The target was a glycosyltransferase family 4 protein from Bacillota.

Target sequence: MKIIWVVRPAEGGILQHLQQLLKGISDLDIVVVAPPDLQTWAGQRRFIPLDLVDGLHPKRDFAASRKLRRLLRQEKANVVHAHGLKAALITATALAPSRHPHFLFTAHNSLPQSSSKLTQWWVNKVQRWMFNGMNTIISVSDAVRSQIIRYVPERKVLTIYNGIASSDFGDYSPDTSRVPLGLDLEDHVVGTVARLIPGKGVNTLLEAMSLIAKIVPRLHLVIVGDGPERSKLEQYSRGLGLDRNVKFLGWRDDVPALMGGWDCFALPSLSEGFNLSVLEAMASRLPVVVSDLPALREAVVPGRGGLMVLPGSAPELAAALLHVLKSPDKAQAMGEYNRQRVETFFGEDRMVQCTRALYEGLLP

Starting minibinder: MFFSYFFNMFYYFFKDFDEEDLEDFEKLVNDEDKKGNDLLKFFAAIIRYFLGLKDEGLSEEEIKKKLFEFIKERLKKKK

In silico complex, binder last:
């Protein structure tokens, strides 16, 4: 089976995710068609450069589609798999009106929205046209699936969650994880991993901690990450009287070990898309207290793996954290539920197996 | 060669458009009270002409030929 991947201009987490998938299907013949700057990323895979650029560029997009059409005829691939909307557009244009090769698409992000009614109207028409030309559409979340099924029948759309390597997490003891931070087993430790930007709600977390600190002795908050808000958050922490309670660690590459020392993970974001740190906390057997956001509801099961709170509400966050800290048996049960849930639905192996099964199901 | 591929793509994208789709588009173009709208109005005229040709029972190749002639004539009127 020969598969052509058409990959959008990309960086960061999307490329990491695709590399994990390529490793898991290393026995499959995949030709990578992507912008020239991705050649190093493609490694040992056969690579064919294609002029894919973000945004609408009619002359370049037309040329790219015509080149891709010739390439698809020459390679005689069984499957073409577009990664991202730009890749999908160029591929749909290259294939029309052909029903071969089998056309797959992965939506790695939410579909775009425009404040311009005219632009949104065209976006809707283009998306309907190209999605209806596809055999199967993969969404990385049920939230994205819900956007796509507005254009095509539900049976065309399959959710395959991004996976993590859960084996890297959960093998650390609290005592060894806490000693470098000057903490012991009698401490109550809440942790978070986030870039320090306003949308992550770390200020709300600090406010909640100030409320809990009046009740819980030896309370600590460990903040992993850095960002433009760090100095303001440190100053805010001091203003709340939390000098001895809060540790700002900056960027760390030993997150699995750090999580081994925590009693609870908190993510009080105001908005979220893809969230790897919640999955990592779940894999570390942590109860989680998170904002009630659609993206977080797909991973966290309220009442089973943790609690969900109104975004921006320090009182609700404090009450939820206190409940977890005062209920060690329930917290442990939440952590075990979370670990099993990650291994079942959010593991790298499941992601790879689902993708492989999809490819193999297209063979006659 | 280039023109043939372009008109194929136009045909396959717009063949499933109907009058309601075009009326919606024309309303949105008219509601945009800006100087850039002449190009969009021209594009709407091309689509309207195409929909008319579909109703005449012409072959795909006849439709593409007439579209080319229509666009060519409209561009000649531009100074």
């Amino acid at each position: 089976m020969k598969i052509i991947w058409v990959v959008r201009p990309a960086e960061g987490g999307i490329l990491q995710h695709l590399q994990q998938l390529l490793k898991g299907i290393s026995d499959l013949d995949i030709v990578v068609v992507a912008p020239p700057d991705l050649q190093t990323w493609a490694g040992q895979r056969r690579f064919i450069p294609l002029d894919l650029v973000d945004g609408l560029h009619p002359k370049r997009d037309f040329a790219a589609s015509r080149k891709l059409r010739r390439l698809l005829r020459q390679e005689k691939a069984n499957v073409v798999h577009a990664h991202g909307l730009k890749a999908a557009l160029i591929t749909a244009t290259a294939l029309a009106p052909s029903r071969h090769p089998h056309f797959l698409f992965t939506a790695h992000n939410s579909l775009p929205q425009s404040s311009s009614k005219l632009t949104q109207w065209w976006v809707n028409k283009v998306q309907r046209w190209m999605f209806n030309g596809m055999n199967t559409i993969i969404s990385v979340s049920d939230a994205v699936r819900s956007q796509i099924i507005r254009y095509v029948p539900e049976r065309k759309v399959l959710t395959i969650y991004n996976g993590i390597a859960s084996s890297d997490f959960g093998d650390y003891s609290p005592d060894t994880s806490r000693v470098p931070l000057g903490l012991d087993l009698e401490d109550h430790v809440v942790g978070t991993v986030a870039r320090l930007i306003p949308g992550k709600g770390v200020n709300t977390l600090l406010e909640a901690m100030s409320l809990i600190a009046k009740i819980v002795p030896r309370l600590h908050l460990v903040i992993v990450g850095d960002g433009p808000e760090r100095s303001k958050l440190e100053q805010y922490s001091r203003g709340l009287g939390l000098d001895r309670n809060v540790k700002f660690l900056g960027w760390r590459d030993d997150v699995p070990a750090l999580m081994g020392g925590w009693d609870c993970f908190a993510l009080p974001s105001l908005s979220e898309g893809f969230n790897l740190s919640v999955l990592e906390a779940m894999a570390s057997r942590l109860p989680v207290v998170v904002s009630d956001l659609p993206a977080l509801r797909e991973a966290v099961v309220p009442g089973r793996g943790g609690l969900m709170v109104l975004p921006g509400s320090a009182p609700e966050l404090a009450a939820a954290l206190l409940h977890v800290l005062k209920s060690p048996d329930k917290a442990q049960a939440m952590g075990e539920y979370n670990r099993q849930r990650v291994e079942t639905f959010f593991g790298e192996d499941r992601m790879v197996q689902c993708t492989r099964a999809l490819y193999e199901g297209l063979l006659p | 060669m280039f023109f043939s591929y372009f008109f194929n793509m136009f045909y396959y994208f717009f063949k499933d458009f109907d009058e309601e789709d075009l009326e919606d588009f024309e309303k949105l173009v008219n509601d945009e009270d800006k100087k850039g709208n002449d190009l969009l109005k021209f594009f709407a005229a091309i689509i309207r002409y195409f929909l008319g040709l579909k109703d005449e029972g012409l072959s795909e190749e006849e439709i593409k030929k007439k579209l080319f002639e229509f666009i060519k004539e409209r561009l000649k009127k531009k100074k």

All structures described here, and all gains, losses and neutral effects, were computed rather than measured.

## Step 1: Phe2→Asp

Consider Phe2→Asp, which was predicted to weaken binding relative to the starting design, the first template. In a loop of the binder, Phe2 had rested against the target's Phe62. The variant could not be placed reliably on the target, so its contacts were unknown, but a small, charged side chain was probably a poor partner for an aromatic ring.

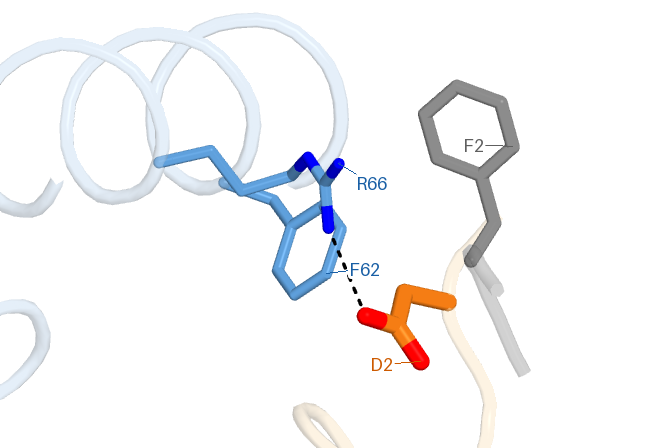
Phe2→Asp, with the old side chain in gray, the new one in orange, and target residues Phe62 and Arg66 in blue. Each close-up shows one of several predicted models, with close polar atoms joined by dashes; the text counts only contacts that most of the models share.

## Step 2: Phe13→Tyr

Variant Phe13→Tyr, modelled against the target, showed a large loss in affinity. From the binder's first helix, Phe13 had nestled among the target's Trp122, Lys125, Val126 and Trp129. No dependable complex emerged with tyrosine. It adds only a hydroxyl, but burying that polar group without a hydrogen-bond partner may have been costly.

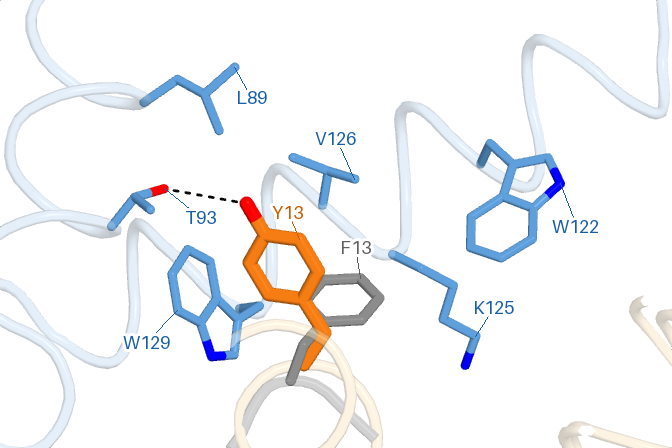
Phe13→Tyr among target residues Leu89, Thr93, Trp122, Lys125, Val126 and Trp129.

## Step 3: Phe2→Tyr/Asp21→Asn

The model suggested that Phe2→Tyr/Asp21→Asn left affinity far lower than before, with the binder's position uncertain. Asp21, in the binder's second helix, had formed a salt bridge with target Lys125, which neutral asparagine cannot do. That was a plausible cause, though the ring beside target Phe62 changed too.

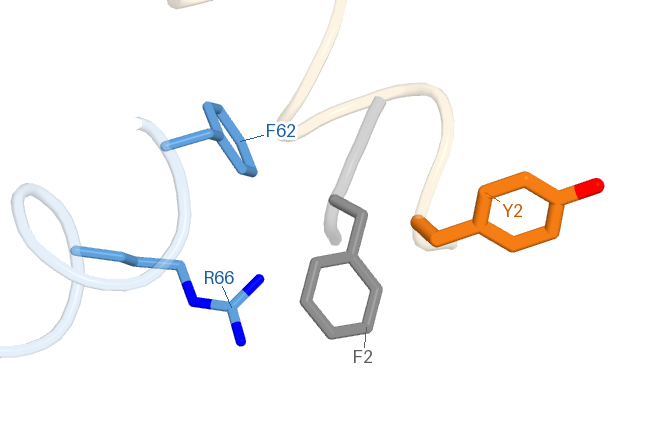
Phe2→Tyr near target Phe62 and Arg66, with the variant overlaid on the template's pose.

## Step 4: Phe2→Trp/Met9→Ser/Phe25→Glu

The Phe2→Trp/Met9→Ser/Phe25→Glu variant's predicted affinity decreased, and no clear binding mode emerged. The binder's Met9 had touched target Thr93 and Trp129, and its Phe25 had lain against target Leu118, Trp121 and Trp122. Polar replacements likely gave up hydrophobic packing, although their effects could not be separated from that of the larger ring at position 2.

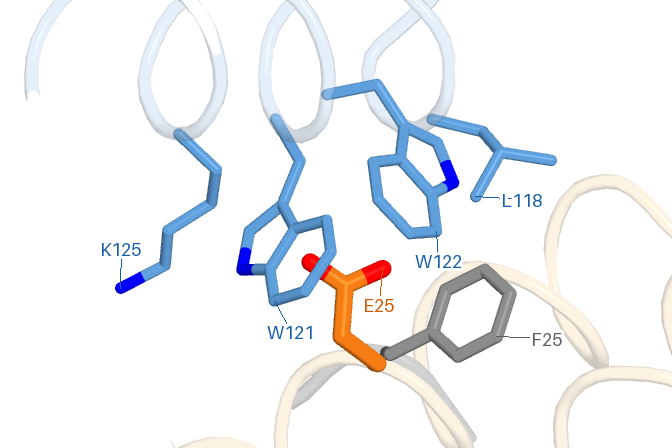
Phe25→Glu overlaid on the template's pose, beside target Leu118, Trp121, Trp122 and Lys125.

## Step 5: Val29→Ala

With Val29→Ala in place, the binder was predicted to underperform the template, and its placement became unreliable. Val29 had only grazed target Leu118, so the contacts did little to explain the loss.

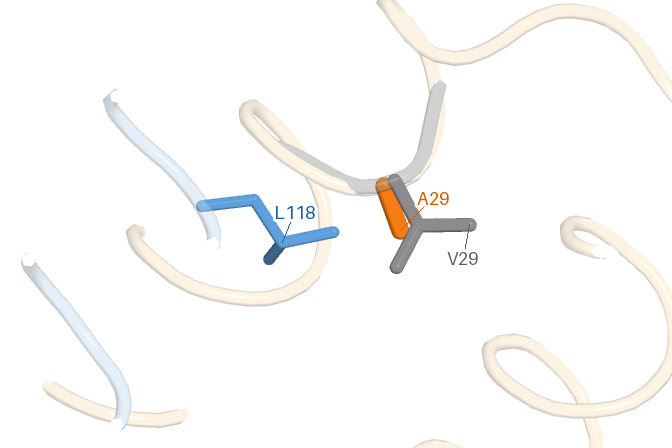
Val29→Ala beside target Leu118.

## Step 6: Met9→Leu/Leu28→Asp/Leu40→Val

Met9→Leu/Leu28→Asp/Leu40→Val amounted to a severe downgrade in predicted binding, with no trustworthy complex. The binder's Leu28 had packed against target Lys117, Leu118 and Trp121, a largely greasy surface that probably suited aspartate poorly. The other mutations may have contributed, since Met9 had met target Thr93 and Trp129, and Leu40 had brushed target Leu118.

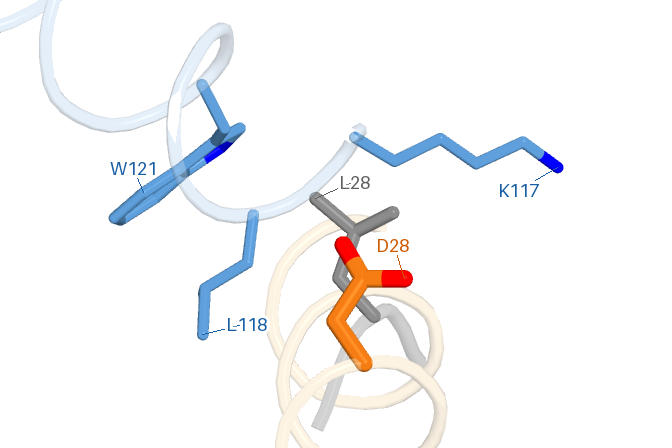
Leu28→Asp facing target Lys117, Leu118 and Trp121.

## Step 7: Phe17→Trp/Asp21→Glu/Phe25→Trp

Consider Phe17→Trp/Asp21→Glu/Phe25→Trp, which sharply worsened computed binding and left the docking unresolved. The binder's loop residue Phe17 had leaned on target Trp121 and Lys125, sharing the former with Phe25 and the latter with Asp21. Each mutation kept its chemical class but added bulk, so crowding was a reasonable guess.

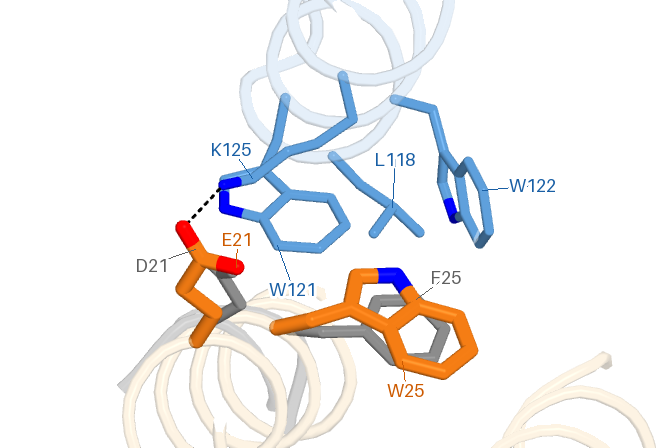
Phe25→Trp and Asp21→Glu with target Leu118, Trp121, Trp122 and Lys125.

## Step 8: Tyr5→Phe/Asp31→Glu

Variant Tyr5→Phe/Asp31→Glu showed a gain in predicted affinity and became the template. In the binder's first helix, Tyr5 had contacted target Phe62, Arg66 and Arg69 and hydrogen-bonded to the backbone of Thr93. Phenylalanine lost that bond, kept the other contacts and added packing against target Ser65 and Thr93, perhaps because the ring seated more closely.

Elsewhere, binder Phe6 reached target Phe62, and binder Glu32 gained hydrogen bonds to target Ser116 and the Lys117 backbone. Position 31 made no lasting contact before or after, but an indirect contribution could not be excluded.

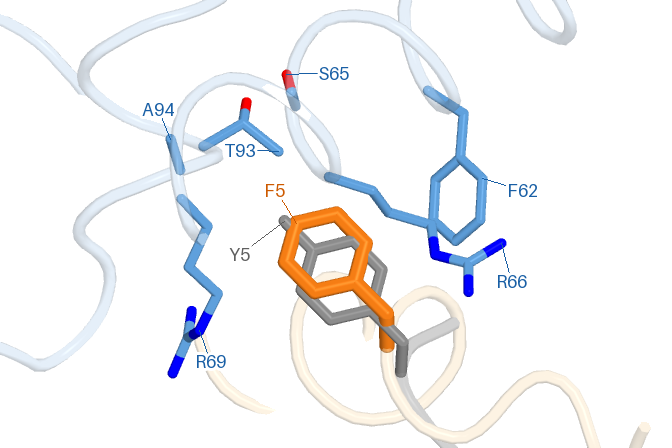
Tyr5→Phe among target Phe62, Ser65, Arg66, Arg69, Thr93 and Ala94.

## Step 9: Arg74→Met

The model suggested that Arg74→Met left affinity about where it was, and the mutation was not kept. Neither side chain at this position in the binder's fourth helix engaged the target steadily, which fitted the neutral result.

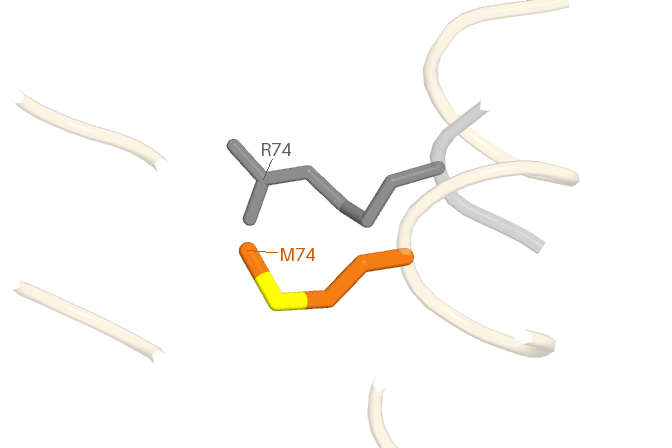
Arg74→Met, with no target residue near enough to draw.

## Step 10: Phe5→Lys

The Phe5→Lys variant's computed affinity fell steeply, and it found no convincing position on the target. The mutation removed the ring that had packed among target Phe62, Ser65, Arg66, Arg69 and Thr93. It also introduced a positive charge that the two arginines would likely repel.

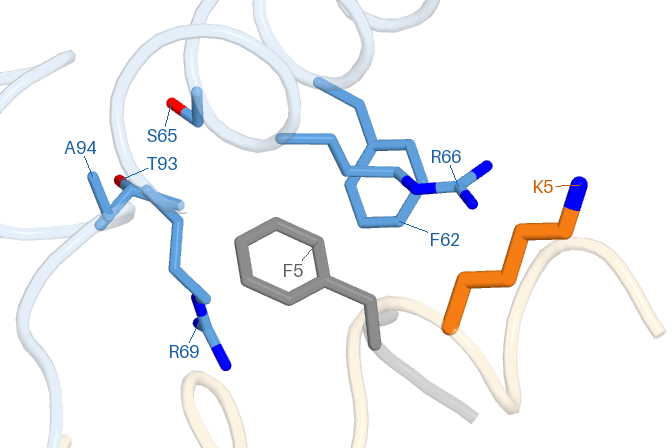
Phe5→Lys with target Phe62, Ser65, Arg66, Arg69, Thr93 and Ala94.

## Step 11: Tyr12→Asp

With Tyr12→Asp in place, the binder outperformed the template in the predictions and replaced it. Tyr12, in the first helix, had touched only target Pro97. Aspartate kept that contact, reached target Ala96 and hydrogen-bonded to target Trp129, whose indole NH is a natural donor for a carboxylate. That bond plausibly helped, as did packing gained between binder Phe5 and target Ala94, and regained between binder Met9 and target Trp129.

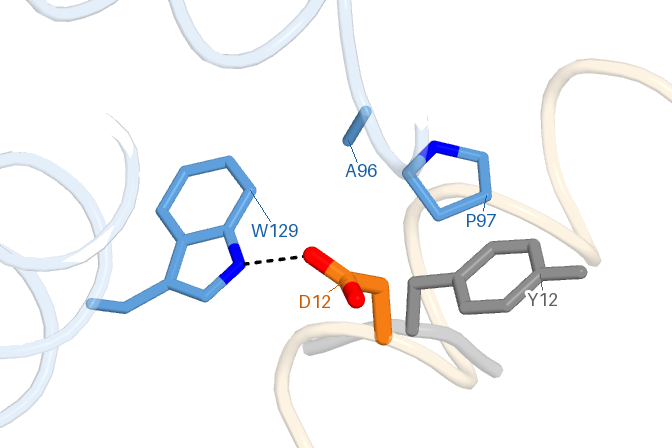
Tyr12→Asp beside target Ala96, Pro97 and Trp129.

## Step 12: Asp24→Glu/Phe25→Tyr/Ile63→Met

Think of Asp24→Glu/Phe25→Tyr/Ile63→Met as a predicted upgrade to binding; all three mutations entered the template. The binder's Asp24 had only skimmed target Trp121, whereas glutamate, one carbon longer, packed against it and formed a hydrogen bond. Tyr25 preserved the contacts with target Leu118, Trp121 and Trp122, and position 63 had no stable contact either way. Glutamate's reach was an appealing explanation, but was never tested alone.

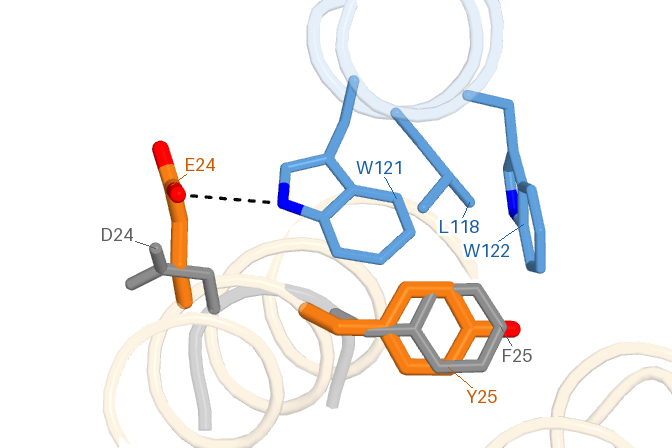
Phe25→Tyr and Asp24→Glu against target Leu118, Trp121 and Trp122.

## Step 13: Phe6→Trp/Tyr25→Glu/Leu28→Ile

Consider Phe6→Trp/Tyr25→Glu/Leu28→Ile, which greatly weakened modelled binding and gave no reliable structure of the complex. As in step 4, glutamate replaced a ring covering target Leu118, Trp121 and Trp122, making it a suspect. Extra bulk beside target Phe62, or isoleucine's different branching beside target Lys117, Leu118 and Trp121, could also have hurt.

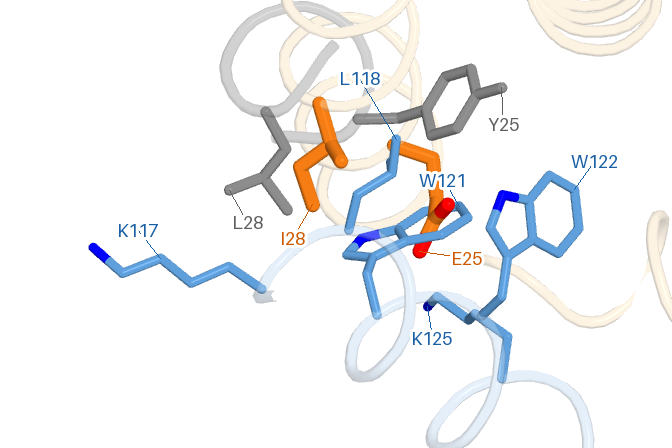
Tyr25→Glu and Leu28→Ile overlaid on the template's pose, with target Lys117, Leu118, Trp121, Trp122 and Lys125.

## Step 14: Phe6→Tyr/Asp21→Met/Glu32→Gln

Variant Phe6→Tyr/Asp21→Met/Glu32→Gln showed a large loss in predicted affinity and sat differently on the target. The salt bridge to target Lys125 disappeared, and Met21 lay against target Lys117, Leu118 and Trp121 instead. Tyr6 lost touch with target Phe62, while Gln32 kept none of glutamate's hydrogen bonds to target Ser116 and the backbone of Lys117 and Leu118. The two lost carboxylates may have helped hold the binder in register.

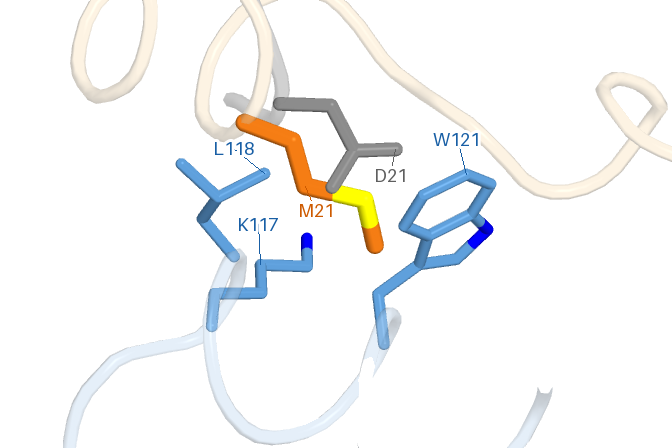
Asp21→Met near target Lys117, Leu118 and Trp121, with the old binder overlaid on the new pose.

## The resulting design

The best design came from step 12 and was predicted to bind far better than the start. It carried Tyr5→Phe/Tyr12→Asp/Asp24→Glu/Phe25→Tyr/Asp31→Glu/Ile63→Met.

Final sequence: MFFSFFFNMFYDFFKDFDEEDLEEYEKLVNEEDKKGNDLLKFFAAIIRYFLGLKDEGLSEEEMKKKLFEFIKERLKKKK

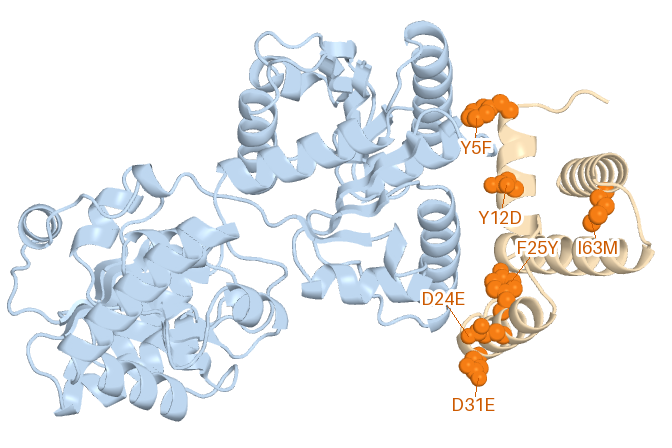
The final complex, with the target in pale blue, the binder in pale orange and side chains that differ from the start as orange spheres.

The predictions favored a hydrophobic binder face covering two target patches. Phe5 and Phe6 served the patch around target Phe62, Arg66 and Thr93, with Met9 bridging toward target Trp129. The target helix bearing Leu118, Trp121, Trp122 and Trp129 took aromatic rings at binder positions 13, 14, 17, 25 and 43, and aliphatic side chains at 28, 29 and 40.

They also favored acidic binder residues that had specific target partners: Asp12 with Trp129, Asp21 with Lys125, Glu24 with Trp121, and Glu32 with Ser116 and the nearby backbone.

Single mutations argued against aspartate at binder position 2, lysine at 5, tyrosine at 13 and alanine at 29. With less certainty, combined mutations argued against acids at 25 or 28, removing the charge at 21 or 32, and enlarging 17, 21 and 25 together.